# Mutating a minibinder against a Bacillaceae LXG domain

The target is the LXG domain of a WXG superfamily protein from Bacillaceae.

Target sequence: MGNLADVEQTASIINNAIRDLPDTFNKNKNEVSQLENEIQDLLHVIEFSSFNAHEGWKLSKQLKKARTKRRTLKNENEQIEPLLSFCKKTRNYLGELDDVIQDIHQVKKNQKNRTYRCRVLEDLQNKF

The starting design is a 76-residue helical minibinder: SEAEEFADTLLAMFGDDDDDEEAEEDGLFLFKTFSRRAKKAEESGDEEGKEDAEFYTQVFSLIAEKNPGFKERFAQ

Predicted structure:
Amino acid sequence: MGNLADVEQTASIINNAIRDLPDTFNKNKNEVSQLENEIQDLLHVIEFSSFNAHEGWKLSKQLKKARTKRRTLKNENEQIEPLLSFCKKTRNYLGELDDVIQDIHQVKKNQKNRTYRCRVLEDLQNKF
Amino acid sequence: SEAEEFADTLLAMFGDDDDDEEAEEDGLFLFKTFSRRAKKAEESGDEEGKEDAEFYTQVFSLIAEKNPGFKERFAQ
């Protein structure tokens, strides 16, 4: 019961990951670059602008938030990077995997619509 | 408290990651910059400066309490 739905979903997750992870890697890389610019701006404001201690605290919180987000994105890309060559190599097979996923879906439909014919216990046929 | 949050924020800037040399440089820069601003607040003599100086004193006191080795990093 639970395992049949998991097979199609599992195959779809794999297919989507191979398709999407290179794009996520590039998106993260661009976002890291933007965060680096934001961090530099905050450091210059903290060094050169006029503010009281409370404003200094708020600027520091903003800086911490940007640095934490940058670290999160860098860490994610470190995990994706070893997979990039595999994604590139297997990209040609994604169409075939799409076809297999559709075949699995059709099997699930056929299983739901299946009408059983009793082979020996014909008296029980009308219970199906 | 705000002072404890500020102290925690500054301590976090020294990074939990030894491989992040840029983060450690930013942390050192922040401490030096806020130390200079604390000194300016003490020298200002007005009420806002006194409030700022008290706040910074509280922040740096909390930092020293939470990480006793922290002063040695600033000496570099």

The target's site is mostly helical. It includes nonpolar Leu43, Ile46, Ala53, Trp57 and Leu63, a loop from Ser49 to Asn52, and a basic stretch of Lys61, Lys64, Arg67, Arg70 and Arg71.

Every structure and binding effect described here is predicted by computation, not measured. Each step mutates the parent, meaning the best design so far, and is compared with it.

## 1. T9I/A23M

What happens when binder Thr9 in helix 1 and Ala23 in helix 2 become larger, nonpolar residues?

Predicted affinity rises, and T9I/A23M becomes the parent. Ile9 keeps threonine's contacts with target Ser60 and Lys64 and adds Lys61. Met23 lies against target Lys64 and Arg67, replacing a backbone hydrogen bond to Arg67, while binder Glu22 and Asp26 gain salt bridges to that arginine. Covering the hydrocarbon stems of these basic residues may help, but neither mutation can be credited alone.

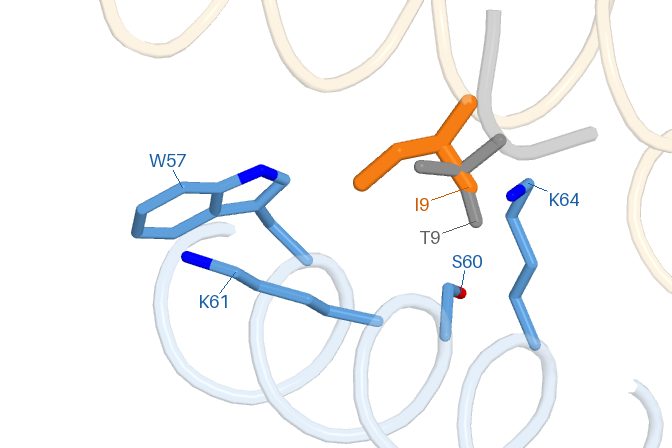
T9I is shown with the old side chain gray, the new one orange, and target Trp57, Ser60, Lys61 and Lys64 blue. Each close-up shows one of several predicted models, with close polar atoms joined by dashes; some don't hold up in repeat predictions, and the text doesn't count them.

## 2. R36M

Does it matter if Arg36, in the binder's second helix, becomes methionine?

Computed binding stays about level, and the parent is kept. Arg36 only grazes target Glu47 and Met36 finds no lasting partner, so there seems little to lose.

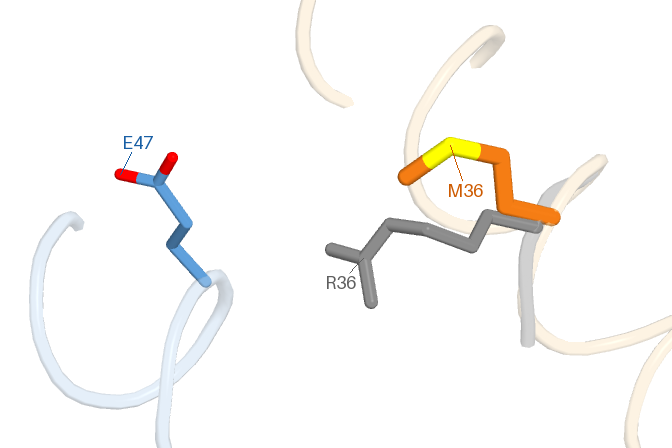
R36M is shown beside target Glu47.

## 3. D26E/F34L

How does the binder fare with glutamate for Asp26 and leucine for Phe34, both in helix 2?

It is less likely to bind, by the model, and the pair is dropped. Glu26 keeps the salt bridge to target Arg67, adds one to Arg70, and touches Leu43 instead of Leu63. Where Phe34 rests on target Ile46, Phe51 and Gly56, Leu34 merely brushes Phe51 and Ser60. The lost packing may outweigh the extra charge pair, although the two mutations are not tested separately.

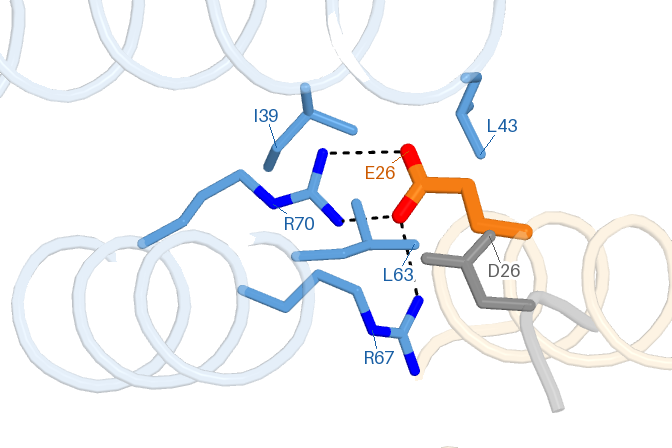
D26E appears with target Ile39, Leu43, Leu63, Arg67 and Arg70.

## 4. F6W

What does tryptophan do in place of Phe6 in the binder's first helix?

It leaves predicted affinity about the same and is not kept. Phe6 contacts target Trp57 and Ser60; Trp6 also reaches Ala53 and Gly56 and hydrogen-bonds to Ser60. A wider footprint does not guarantee a better design.

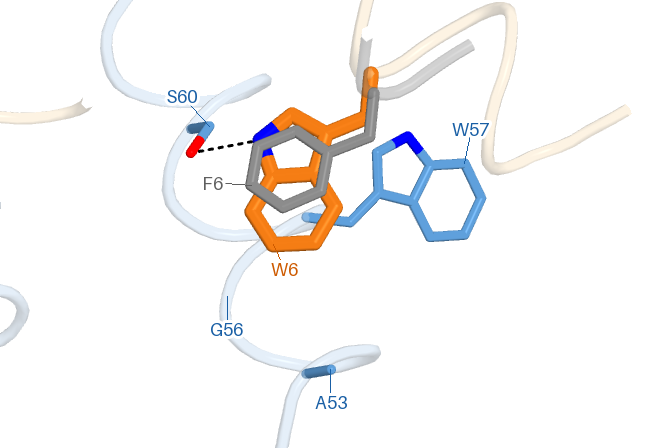
F6W is drawn with target Ala53, Gly56, Trp57 and Ser60.

## 5. K39R

What follows from exchanging binder Lys39, in helix 2, for arginine?

Computed binding hardly moves, so the parent stands. The positive charge is conserved, and neither side chain steadily touches the target.

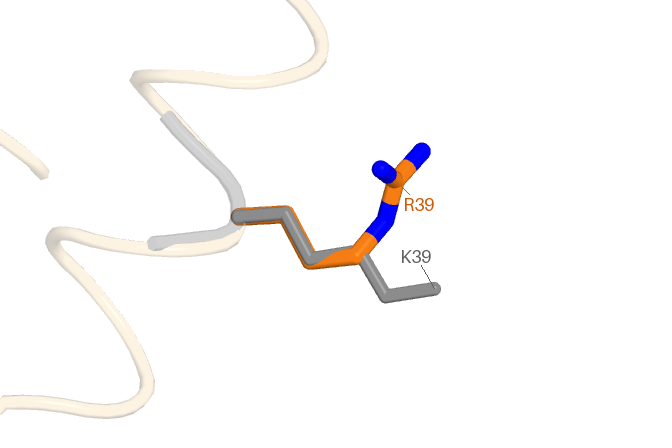
K39R is shown with no target residue near enough to draw.

## 6. E48I/Y56L

What if Glu48 becomes isoleucine and Tyr56 leucine in the binder's third helix?

The pair is predicted to weaken binding and is discarded. Ile48 loses glutamate's marginal contact with target Asn52, while Leu56 still meets target Ala53 as tyrosine does. These small contact changes do not explain the decline.

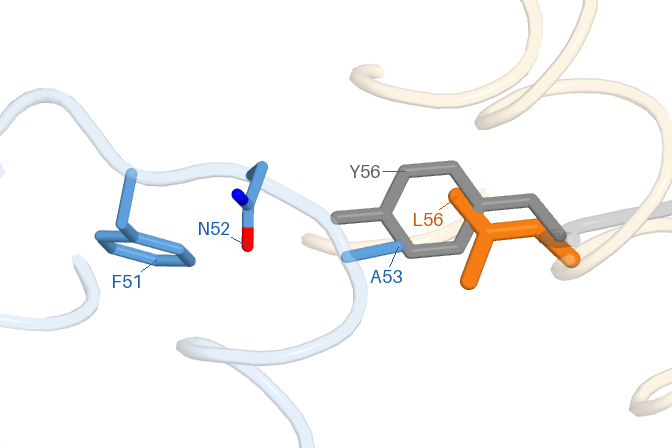
Y56L appears beside target Phe51, Asn52 and Ala53.

## 7. M13H/R37K

How does the binder respond to histidine for Met13 in helix 1 and lysine for Arg37 in helix 2?

Predicted affinity falls, and the parent remains. Met13 lies against target Leu63 and Lys64, whereas His13 touches Arg67. Lys37 retains arginine's contact with target Phe51 and its hydrogen bond to the Ser49 backbone, but loses the one to Ile46. A polar ring may suit Leu63 less than flexible, nonpolar methionine does, though either mutation could be responsible.

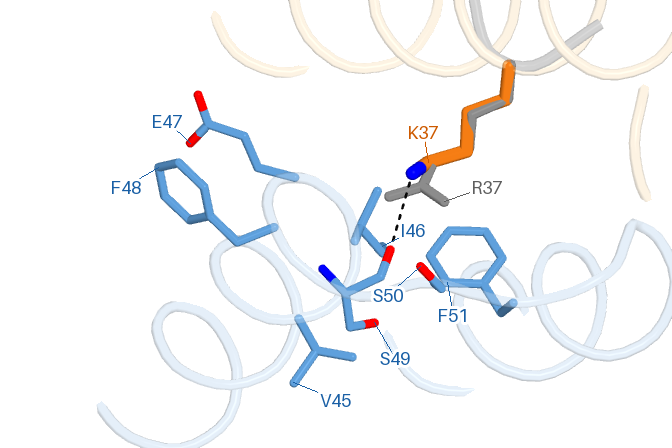
R37K is shown along the target segment from Val45 to Phe51.

## 8. T33A

What is the effect of shortening binder Thr33, in helix 2, to alanine?

Computed binding goes down, so threonine stays. Both residues only skim target Ile46, but with alanine, binder Phe29 loses contact with Ile46 and binder Asp26 with target Leu63. Threonine may therefore support the surrounding packing.

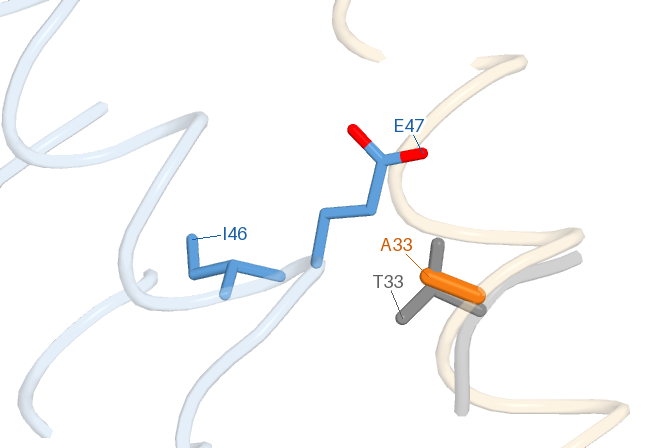
T33A is drawn with target Ile46 and Glu47.

## 9. M23D

What happens with a negatively charged aspartate in place of binder Met23?

The design is about as likely to bind, by the model, and Met23 is retained. Asp23 gives up contact with target Lys64 but forms salt bridges to Arg67 and Arg70. Binder Glu22 loses its own bridges to those arginines, suggesting that one acid simply replaces another.

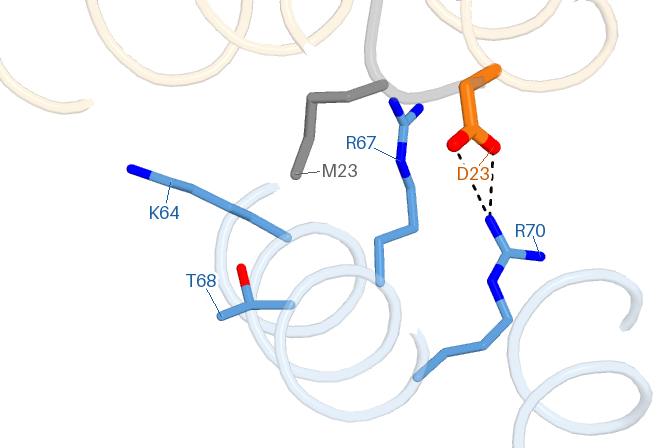
M23D appears with target Lys64, Arg67, Thr68 and Arg70.

## 10. F6Y/M13Q

What comes of changing Phe6 to tyrosine and Met13 to glutamine in the binder's first helix?

Predicted affinity falls sharply, and neither is kept. In the parent, Phe6 meets target Trp57 and Ser60, and Met13 meets Leu63 and Lys64. The mutant cannot be reliably placed on the target, so its contacts are unknown. Added polarity on this packing face is a plausible cause, with each mutation's share unresolved.

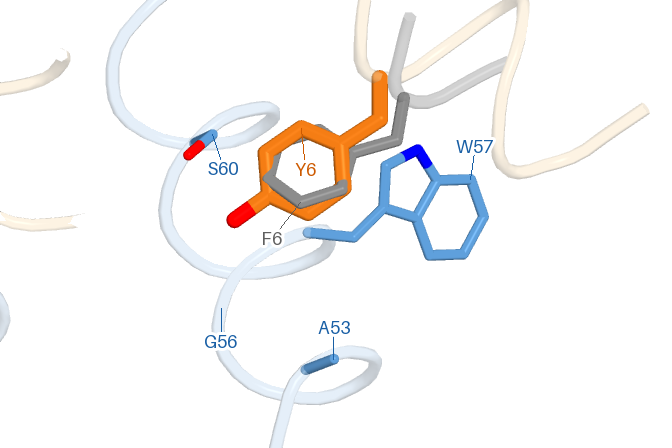
F6Y is shown with target Ala53, Gly56, Trp57 and Ser60.

## 11. G15E/R37K

How does R37K fare alongside glutamate in place of Gly15, in a binder loop?

Computed binding is essentially unchanged, and the parent carries on. Position 15 has no stable target contact either way. Here Lys37, like arginine, touches target Phe51 and hydrogen-bonds to the backbone of Ile46 and Ser49. This hints that His13 contributes to the loss in step 7.

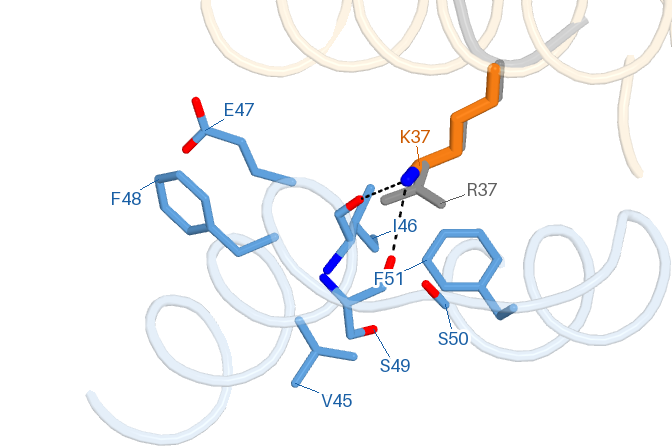
R37K appears with nearby target residues, including Ile46, Ser49 and Phe51.

## 12. E22D

Does shortening Glu22 to aspartate, in the binder's second helix, make a difference?

Predicted affinity holds roughly steady, and Glu22 stays. Its salt bridges to target Arg67 and Arg70 vanish with Asp22, which has no persistent target contact. Those bridges may be worth little, or new contacts may compensate, such as binder Met13 against Arg67.

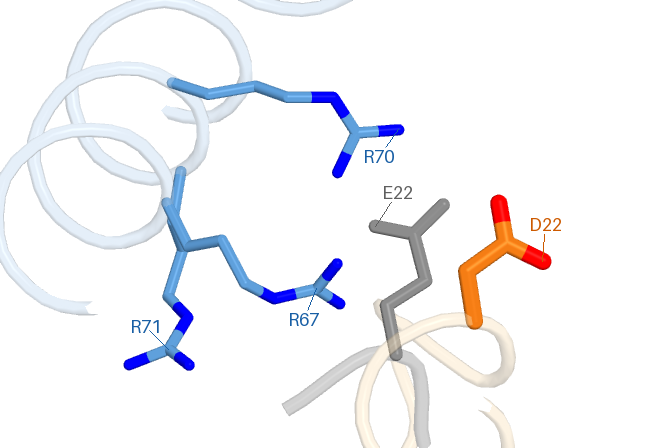
E22D is drawn with target Arg67, Arg70 and Arg71.

## 13. R37V

What if binder Arg37 becomes valine?

This is predicted to weaken binding, and arginine remains. Val37 loses both the contact with target Phe51 and the hydrogen bonds to the Ile46 and Ser49 backbone. Unlike arginine or lysine, its side chain is short and cannot donate hydrogen bonds, which probably explains the difference.

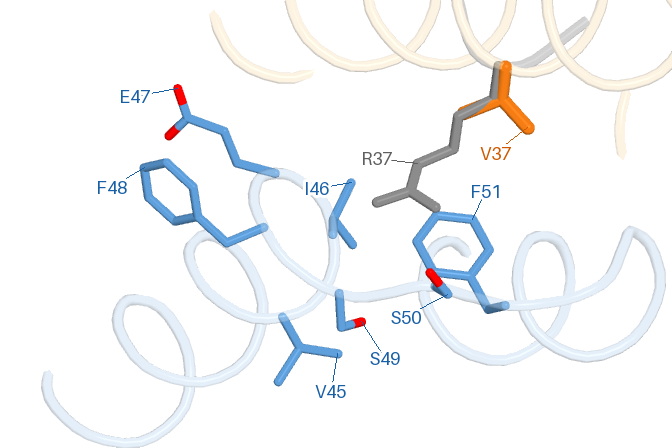
R37V is shown beside target residues Val45 through Phe51.

## 14. F6L

How does leucine compare with phenylalanine at binder position 6?

Computed binding goes up, and F6L joins the parent. Leu6 keeps the contact with target Trp57 but leaves Ser60, and binder Glu5 gains a hydrogen bond to Trp57. The smaller side chain may let helix 1 settle against Trp57 better than aromatic rings allow.

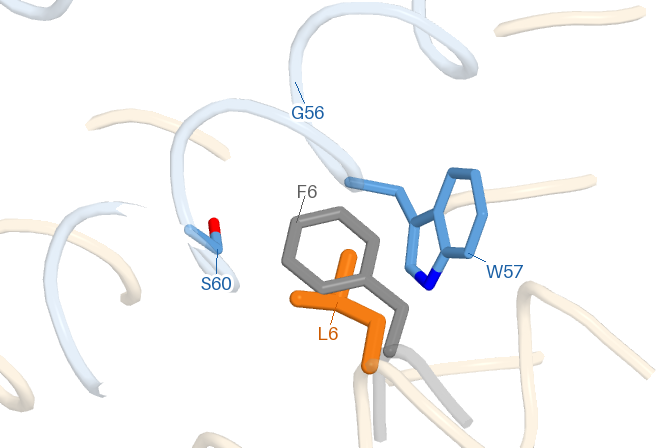
F6L appears with target Gly56, Trp57 and Ser60.

## 15. F74A

What happens when Phe74, in the binder's fourth helix, becomes alanine?

The design is more likely to bind, by the model, so F74A is carried forward. Neither residue has a lasting target contact. Elsewhere, binder Met13 regains a contact with target Leu63 lost in step 14, and binder Met23 leaves target Lys64. The effect appears indirect, and the contacts do not clearly explain it.

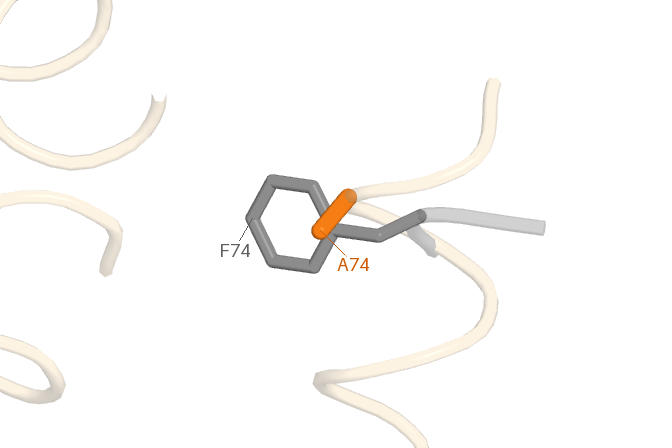
F74A is shown with no target residue in drawing range.

## 16. E5D

What does aspartate do in place of Glu5 in the binder's first helix?

Predicted affinity barely changes, and the parent keeps Glu5. Both acids touch and hydrogen-bond to target Trp57. Only glutamate forms a salt bridge with target Lys61, so that bridge seems dispensable.

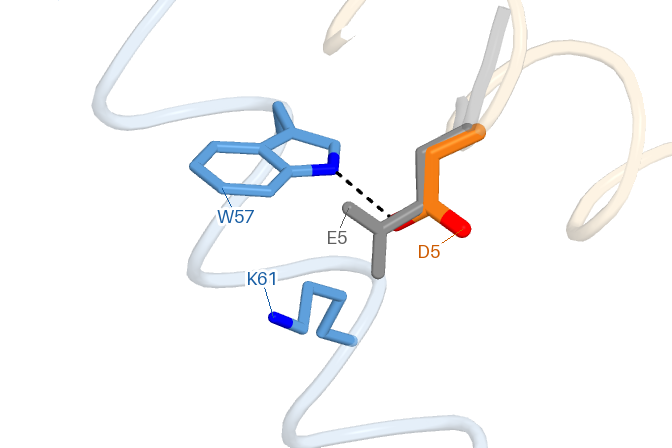
E5D is drawn with target Trp57 and Lys61.

## 17. R37K

What does lysine at binder position 37 do on its own?

Computed binding is much the same, so Arg37 stays. Lys37 still rests against target Phe51, though here it lacks arginine's hydrogen bonds to the target backbone. Set beside valine, this suggests that reaching Phe51, perhaps with a positive charge, matters more than those bonds.

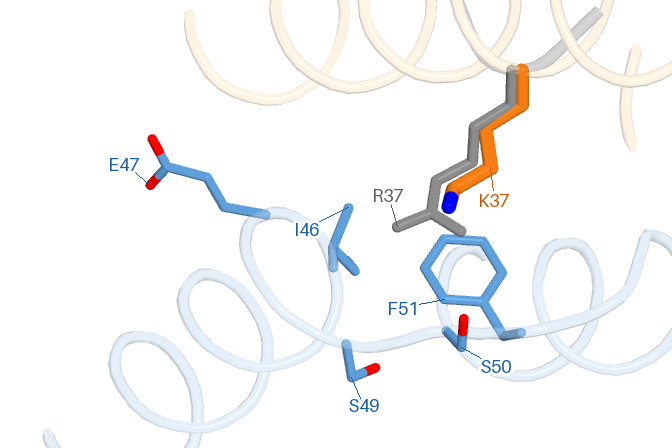
R37K appears with target Ile46, Glu47, Ser49, Ser50 and Phe51.

## The resulting design

The best design carries F6L/T9I/A23M/F74A. It is far more likely to bind than the starting design, by the model, and its interface is predicted with confidence.

Final sequence: SEAEELADILLAMFGDDDDDEEMEEDGLFLFKTFSRRAKKAEESGDEEGKEDAEFYTQVFSLIAEKNPGFKERAAQ

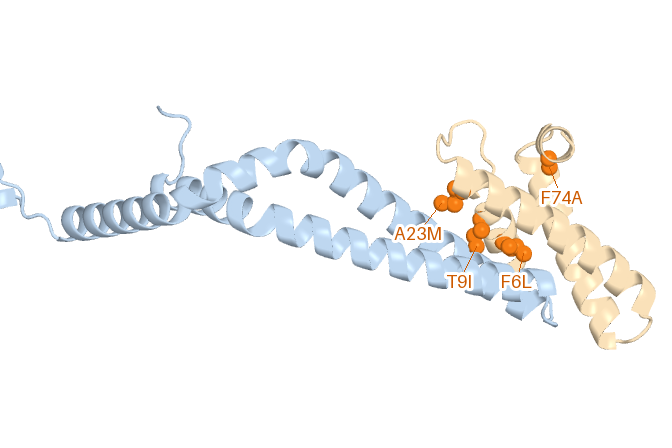
The whole complex shows the target in pale blue, the binder in pale orange, and side chains that differ from the start as orange spheres.

## What this target wants from a binder

The predictions favor a largely nonpolar face on helix 1: Leu6 against target Trp57, Ile9 along target Lys61 and Lys64, and Met13 on target Leu63. In helix 2, binder Phe29, Leu30 and Thr33 gather around target Ile46, while Phe34 and a long, basic residue at 37 cover target Phe51. Binder Asp52, Phe55 and Tyr56 surround target Ala53, though positions 29, 30, 52 and 55 are untested.

Binder Asp20, Glu22 and Asp26 pair with the target's arginines, but added salt bridges do not reliably raise predicted affinity, and position 23 accepts methionine or aspartate. Away from the interface, the predictions prefer alanine to phenylalanine at 74. They disfavor alanine at 33, valine at 37, and the pairs D26E/F34L, E48I/Y56L, M13H/R37K and, above all, F6Y/M13Q.